# Fitting an antibody to a mixed surface on ribonuclease VapC

A protein surface that mixes greasy side chains with acids and bases poses an awkward chemical problem. A binder gains by burying the hydrophobic patches, but in doing so it strips water from neighboring charges, which then need new partners. An antibody Fv faced this problem on a largely helical site of ribonuclease VapC from Actinomycetes. All structures and binding outcomes here were computed, and none was measured.

Target sequence: MIYLDSCALVKLVITEQETAALLARLRGHDEEVVTSELALTEVIRVVRRSCYTAQRELRVEPAVLDQRLTAAAEVLDRVDQLVVDTDTLLRAGMFADDPHLGSLDAIHLVCALEIGPDLASFITYDRALAKAAADRGIPVEQPH

Starting heavy and light chains: VH: EVQLVQSGPELKKPGASVKVSCKASGYTFTDYGMNWVRQAPGQGLEWMGWILPRFGILTYADDFKGRFVFSLDTSVSTAYLQISSLKAEDTAVYYCERRGGDSNWGQGTLVTVSS VL: DIQVTQSPSSLSASVGDRVTITCITSTDPVFGANWYQQKPGKVPKLLISGYGRLQPGVPSRFSGSGSGTDFTLTISSLQPEDVATYYCLQQGGTPHTFGQGTKVEIK

Predicted complex (target, then binder):
């Protein structure tokens, strides 16, 4: 399995500098792509915010916003989501490594840890999350 | 076991309407998208669009914007395709297909439009 | 829209021959392309998803590969029951697009 966090998934919805390398990494094998149920909220919210200015004004035509939200939903529909239940939330909250690791990053990390030996790669572009994952022996990648 | 069971064949006159049903079983209906695919006699497969119930999103291919309407009734796990103002060129087999994970197809519904 | 060009449009081969069908997309589809088999009078059946994932119950003589915009379905040893029309589907953006189909027949 290859785990993508929300920042990696956003690069499949919105073309960024790393998108080409990420696509090439995903094409290179037949491994299952997974994420957390948390990504259902995070990816859609990030994509929505990308259509607004810092003053909370819509910076694109309404049809462009709809197109981007549809693209986000389509990416999420094709990626399996690991369940975030109460036990996952409690383990993420009790995660002792790096007391500054944010709640959302901790949830992603705990979801990835639950995959166990079947986890071939953890793809994130967040430095704090990448370090926390690497410290636990997770194979971290940042295709770029 | 995932099953998609479509309504039976329809014979219609030009200008009429038809509603094709696709009843799903063997999975959580709202967790997966439902595609609609058309195949005119002797022709290839044509993607009409899909409905993503988890997101409340409907997408129609350009040729199917207007007279074609996708809908759901989640209480009976059924997807619908409604075609209004039927034309002779709407004569085709219409398939529903569940996407996401494994692919499953309905048996198809022949809609014949003739005077 | 992502354009899809499938080739050849038809082919005729002998039992045991290696058959190759090609699907070229105008852009790189995010999750690759699917391959469907439709036997005469039957519903389509998914054979291969994405970048070459063989579906359960599909004979191992079927294989798929994909790199960027180029996708290939291969039948390593054609059998009589493989007489069908084969379609690729790009699913990397809406509208999703089927190839025109490839009709495979036995000589």
């Amino acid at each position: 399995m290859i785990y993508l966090d929300s920042c990696a998934l956003v690069k499949l919805v919105i073309t960024e500098q790393e998108t080409a390398a990420l696509l090439a990494r995903l094409r290179g094998h037949d491994e299952e792509v997974v994420t957390s149920e948390l990504a259902l909220t995070e990816v859609i919210r990030v994509v929505r915010r990308s259509c607004y200015t810092a003053q909370r004004e819509l910076r694109v035509e309404p049809a462009v916003l709809d197109q981007r939200l549809t693209a986000a939903a389509e990416v999420l529909d094709r990626v399996d989501q690991l369940v975030v239940d109460t036990d996952t939330l409690l383990r993420a909250g009790m995660f002792a490594d790096d007391p500054h690791l944010g709640s959302l990053d901790a949830i992603h990390l705990v979801c990835a840890l639950e995959i166990g030996p079947d986890l071939a790669s953890f793809i994130t572009y967040d430095r704090a999350l990448a370090k926390a994952a690497a410290d636990r022996g997770i194979p971290v990648e940042q295709p770029h | 076991e995932v099953q998609l069971v479509q309504s039976g064949p329809e014979l219609k006159k030009p200008g009429a309407s038809v509603k094709v049903s696709c009843k799903a079983s063997g999975y959580t209906f709202t967790d997966y998208g439902m595609n609609w695919v058309r195949q005119a006699p002797g022709q290839g497969l044509e993607w009409m669009g899909w409905i993503l119930p988890r997101f409340g999103i409907l997408t129609y291919a350009d040729d199917f914007k207007g007279r074609f309407v996708f809908s759901l009734d989640t209480s009976v796990s059924t997807a619908y395709l409604q075609i209004s103002s039927l034309k002779a060129e709407d004569t085709a087999v219409y398939y529903c297909e569940r996407r996401g994970g494994d692919s499953n197809w309905g048996q198809g519904t022949l809609v014949t439009v003739s005077s | 829209d992502i354009q899809v060009t499938q080739s050849p449009s038809s082919l005729s081969a002998s039992v045991g021959d290696r058959v190759t069908i090609t699907c070229i997309t105008s852009t790189d589809p995010v999750f690759g392309a699917n391959w469907y088999q439709q036997k005469p009078g039957k519903v389509p059946k998914l054979l291969i998803s994405g970048y070459g994932r063989l579906q359960p119950g599909v004979p191992s003589r079927f294989s798929g590969s994909g790199s960027g915009t180029d996708f290939t379905l291969t039948i390593s040893s054609l059998q009589p029951e493989d007489v069908a029309t084969y379609y690729c589907l790009q699913q990397g953006g809406t509208p999703h697009t089927f190839g025109q189909g490839t009709k495979v027949e036995i000589k």

Residues are numbered sequentially along each chain. Antibody residues are labeled heavy or light, and all others belong to the target.

In the starting model, heavy Trp50, Leu52, Phe55 and Ile57 covered the helix from Thr70 to Leu76. Light Val30 and Phe31 met a hydrophobic patch that included Leu12, Leu23 and Val79. Each mutant was built on the best design so far, the working design, and compared with it.

## Light F31N

With light F31N, predicted binding deteriorated sharply. The phenylalanine, in CDR-L1, had rested against Val75, Arg78 and Val79, whereas the mutant could not be placed reliably on the target. A small polar amide is probably a poor substitute for a ring among nonpolar side chains, and Phe31 stayed.

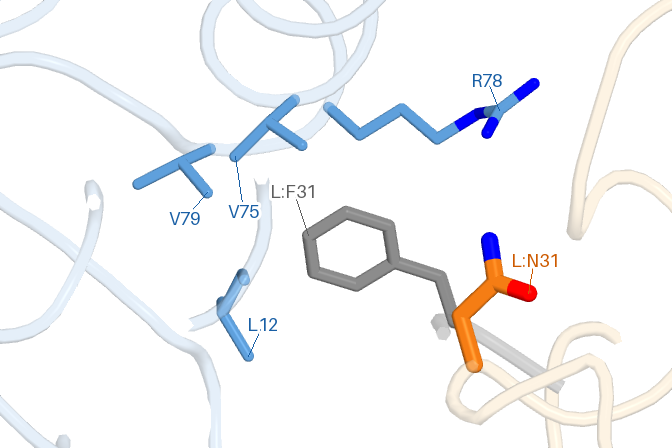
Light F31N laid onto the earlier pose near Leu12, Val75, Arg78 and Val79, with the old side chain gray, the new one orange and target residues blue. Here and below, any dashes link polar atoms that lie close in one sampled model; the text counts only contacts that most of the models share.

## Light Q91W

Light Q91W hurt binding in the prediction. The CDR-L3 glutamine had lain against Arg78, and with tryptophan no dependable binding mode emerged. Aromatic rings can pair well with arginine, but this rigid one may have been too bulky for the space. The mutation was dropped.

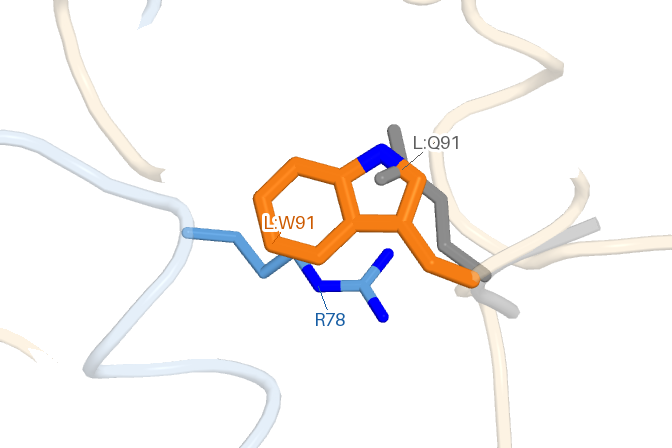
Light Q91W beside Arg78.

## Light D28Y

Light D28Y was predicted to destabilize the complex. Asp28 in CDR-L1 had formed a salt bridge with Arg27, while the mutant's position on the target was uncertain. Losing the negative charge is the likely cause, and the aspartate was kept.

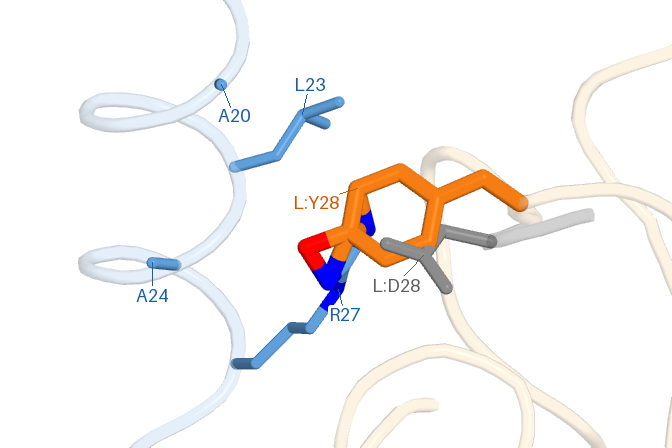
Light D28Y with Ala20, Leu23, Ala24 and Arg27.

## Light G92F

Under light G92F, modelled binding improved. The CDR-L3 glycine had made no consistent contact, but the new ring settled against Glu74 and Val75. The backbone of light Gly93 also gained a hydrogen bond to Glu74, although heavy Arg54 lost its contact with Leu40. The extra buried surface plausibly helped in this setting, and the mutant became the working design.

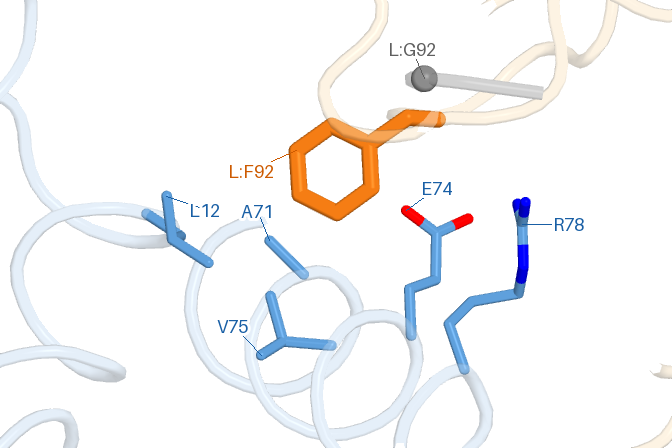
Light G92F among Leu12, Ala71, Glu74, Val75 and Arg78.

## Heavy G100R

Heavy G100R made an essentially unchanged partner for the target, by prediction. The CDR-H3 glycine had had no regular contact. Arginine leaned on Asp77 and Arg78 and formed both a salt bridge and a backbone hydrogen bond with Asp77, which the backbone of heavy Gly33 now reached too. The cost of desolvating and ordering a long charged side chain may have cancelled these gains. Glycine remained.

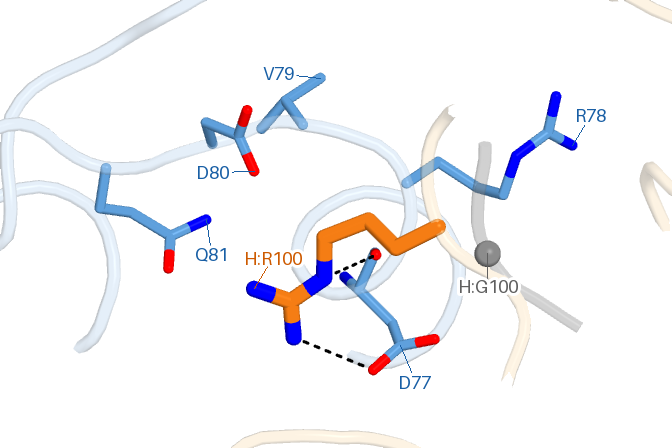
Heavy G100R alongside Asp77, Arg78, Val79, Asp80 and Gln81.

## Heavy L52D

Checked in silico, heavy L52D looked like an upgrade. In the working design, this CDR-H2 leucine only grazed Ala73 and Asp77, and the aspartate merely brushed Ala73. The gains came nearby: heavy Trp50 met Ala73, heavy Arg54 hydrogen-bonded to the Ala73 backbone, and heavy Thr59 reached Thr70. The shorter, polar side chain may have let the loop seat differently. The mutation joined light G92F in the working design.

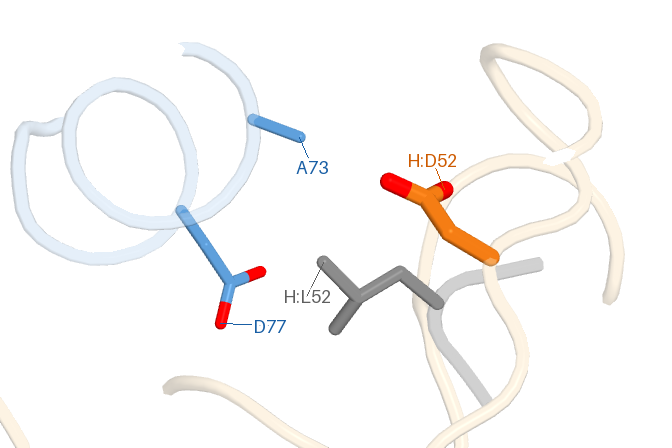
Heavy L52D near Ala73 and Asp77.

## Light D28Y with heavy Asp52 present

On this background, light D28Y made predicted binding deteriorate steeply. Asp28 had both rested against Arg27 and paired with its charge, and tyrosine again left no trustworthy model of the complex. Seeing a loss on both backgrounds strengthened the case for an acid here, and Asp28 stayed.

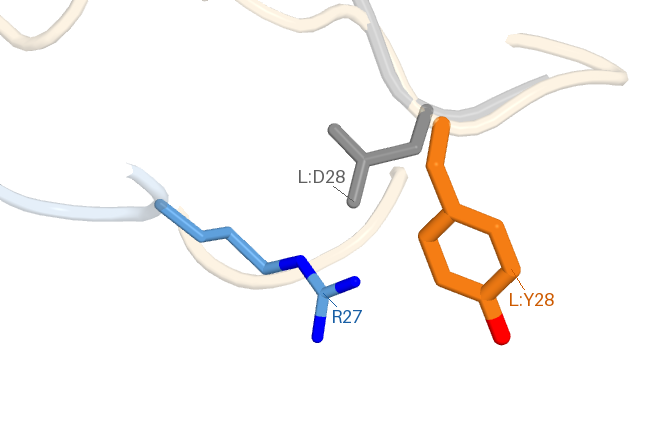
Light D28Y laid onto the earlier pose next to Arg27.

## Light F92G

Light F92G, a return to the original residue, helped computed binding. The phenylalanine had contacted Val75, while glycine only skimmed Arg78. Light Phe31 gained a backbone hydrogen bond to Arg78. Meanwhile, heavy Arg54 lost its bond to Ala73, heavy Thr59 left Thr70, and heavy Arg99 no longer pressed against Asp77.

These contacts do not fully explain the gain. The ring had been favorable with heavy Leu52 and unfavorable with heavy Asp52, which suggests that its value depended on how the whole Fv sat. The reversion was carried forward.

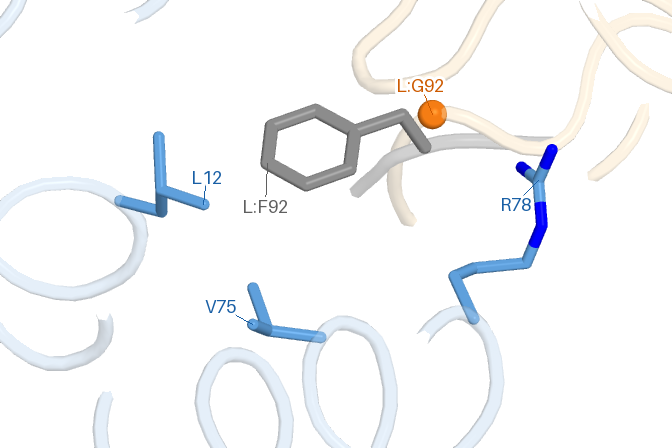
Light F92G with Leu12, Val75 and Arg78.

## Heavy R99M

Heavy R99M was predicted to destabilize the complex severely. This CDR-H3 arginine had formed salt bridges with Glu74 and Asp77, and the methionine mutant found no convincing placement. Methionine is long and flexible but uncharged, so it probably left those acids short of a partner. Arg99 was retained.

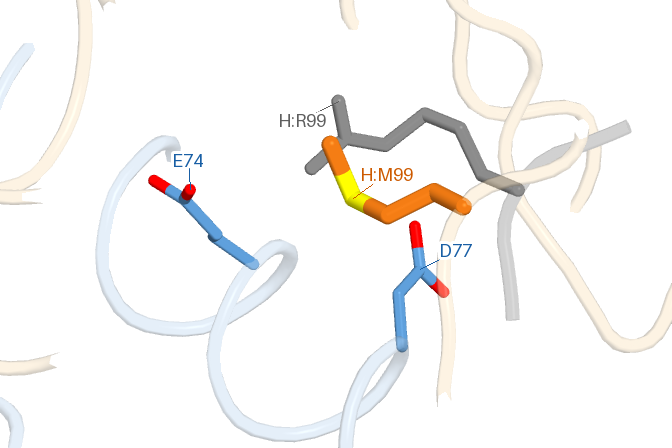
Heavy R99M facing Glu74 and Asp77.

## Light F31I

Modelled binding under light F31I was badly impaired. By now Phe31 touched Leu12, Val33, Arg78 and Val79, and its backbone hydrogen-bonded to Arg78. Isoleucine, like asparagine, yielded no reliable complex. Hydrophobicity alone was apparently not enough, and the ring's reach and flat shape probably mattered. Phenylalanine stayed.

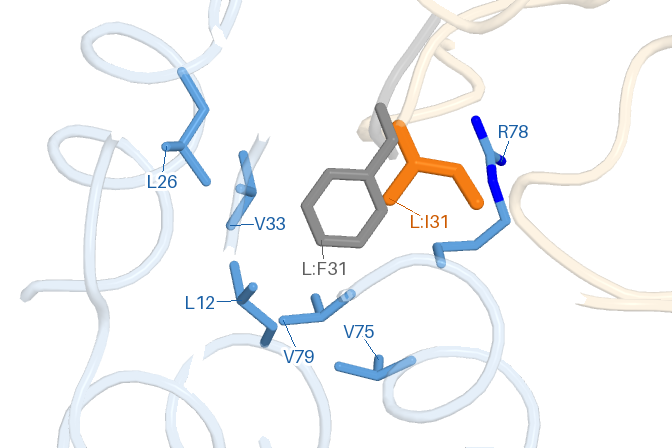
Light F31I laid onto the earlier pose among Leu12, Leu26, Val33, Val75, Arg78 and Val79.

## Heavy G100R with heavy Asp52 and light Gly92

This time, heavy G100R made the antibody a looser predicted partner. Glycine had just brushed Asp77, whereas arginine lay against it and formed a salt bridge with Asp80. Heavy Trp50 gained contacts with Glu74 and Asp77, and heavy Arg54 bonded to Gln81, but light Phe31 lost its backbone bond to Arg78. The new contacts may have come at the expense of the light chain's fit, and the mutation was set aside.

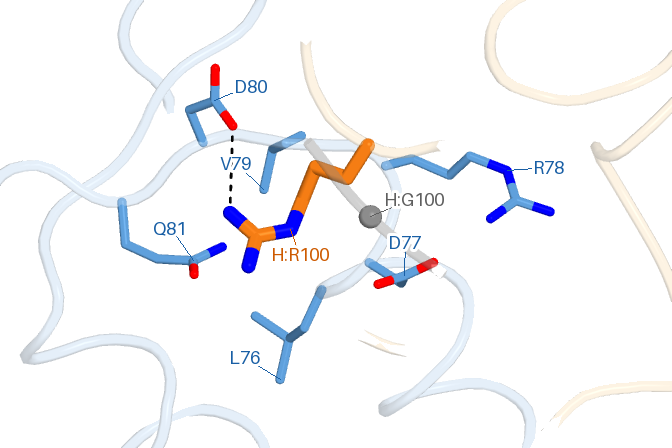
Heavy G100R along the stretch from Leu76 to Gln81.

## Heavy G100A

In silico, heavy G100A looked like a major downgrade. Glycine's slight contact with Asp77 gave way to a complex that could not be modelled with confidence. Crowding alone is a weak explanation, since the much larger arginine fared less badly. The loop may prefer glycine's backbone freedom, with arginine partly compensating through its contacts. Gly100 remained.

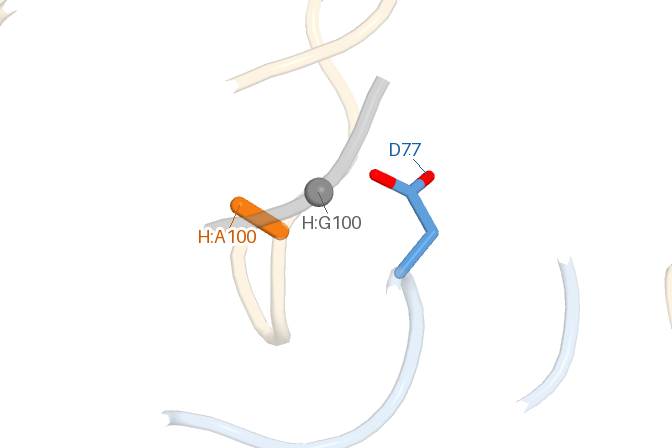
Heavy G100A near Asp77.

## Light G93L

With light G93L, predicted binding held about steady. The CDR-L3 glycine had grazed Glu74, while leucine reached Val13 and Ala71, and the antibody shifted on the target. Heavy Trp50 gained contacts with Glu74 and Asp77, and heavy Phe55 traded Ala73 for Leu40. Heavy Arg54 lost its salt bridge to Asp77, and light Val30 left Leu23. The exchange seemed roughly even, and the working design kept glycine.

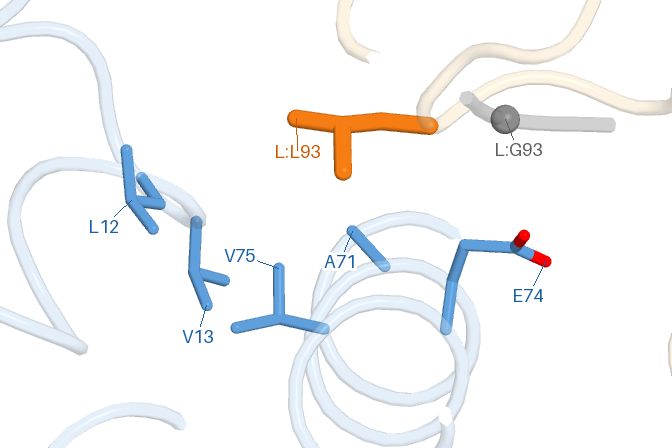
Light G93L with Leu12, Val13, Ala71, Glu74 and Val75.

## Light G52P

Light G52P hurt predicted binding considerably. Glycine and proline alike made only glancing contact with Asp30 from this CDR-L2 position. Elsewhere, light Pro29 gained a backbone hydrogen bond to Arg27, but heavy Arg99 lost its salt bridge to Glu74, light Val30 left Leu23, and light Tyr51 left Gly28. Proline's constrained backbone may have reshaped the loop and disturbed the wider fit. It was not kept.

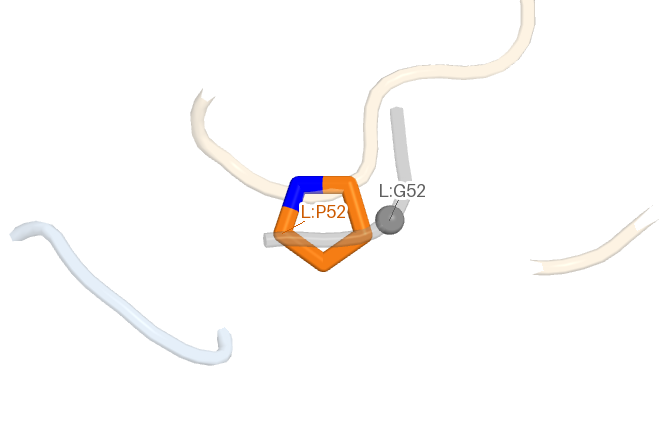
Light G52P, with the old binder laid onto the new pose and no target residue close enough to draw.

## The final design

The best design overall came from the light F92G reversion and differed from the start only by heavy L52D. Its predicted binding was far better than the starting antibody's, and its interface was modelled with confidence.

Final heavy and light chains: VH: EVQLVQSGPELKKPGASVKVSCKASGYTFTDYGMNWVRQAPGQGLEWMGWIDPRFGILTYADDFKGRFVFSLDTSVSTAYLQISSLKAEDTAVYYCERRGGDSNWGQGTLVTVSS VL: DIQVTQSPSSLSASVGDRVTITCITSTDPVFGANWYQQKPGKVPKLLISGYGRLQPGVPSRFSGSGSGTDFTLTISSLQPEDVATYYCLQQGGTPHTFGQGTKVEIK

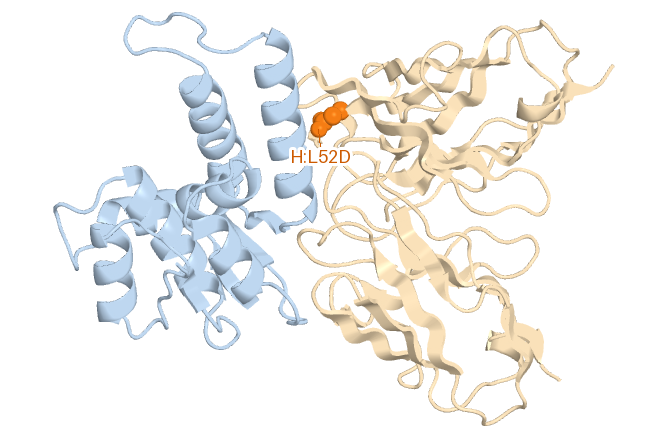
The final complex, with the target pale blue, the binder pale orange and the side chain changed from the start as orange spheres.

## What this target wants

The predictions favored an aromatic ring at light 31 for the patch around Leu12, Val33 and Val79, an acid at light 28 for Arg27, and a positive charge at heavy 99 for Glu74 and Asp77. They preferred glutamine to tryptophan at light 91, beside Arg78. Aspartate beat leucine at heavy 52 despite ending up near the like charge of Asp77, perhaps because heavy Arg54 and Arg99 both paired with that target acid.

Heavy Trp50, Phe55 and Ile57 covered the helix in the final model, light Tyr51 met the loop at Arg27, and light Thr94 and His96 hydrogen-bonded to Glu74, though none of these positions was varied.

The predictions also favored keeping glycine at heavy 100, light 52 and, once heavy Asp52 was present, light 92. They argued against removing the paired charges, replacing the light 31 ring with a smaller side chain, or adding bulk simply to make more contacts.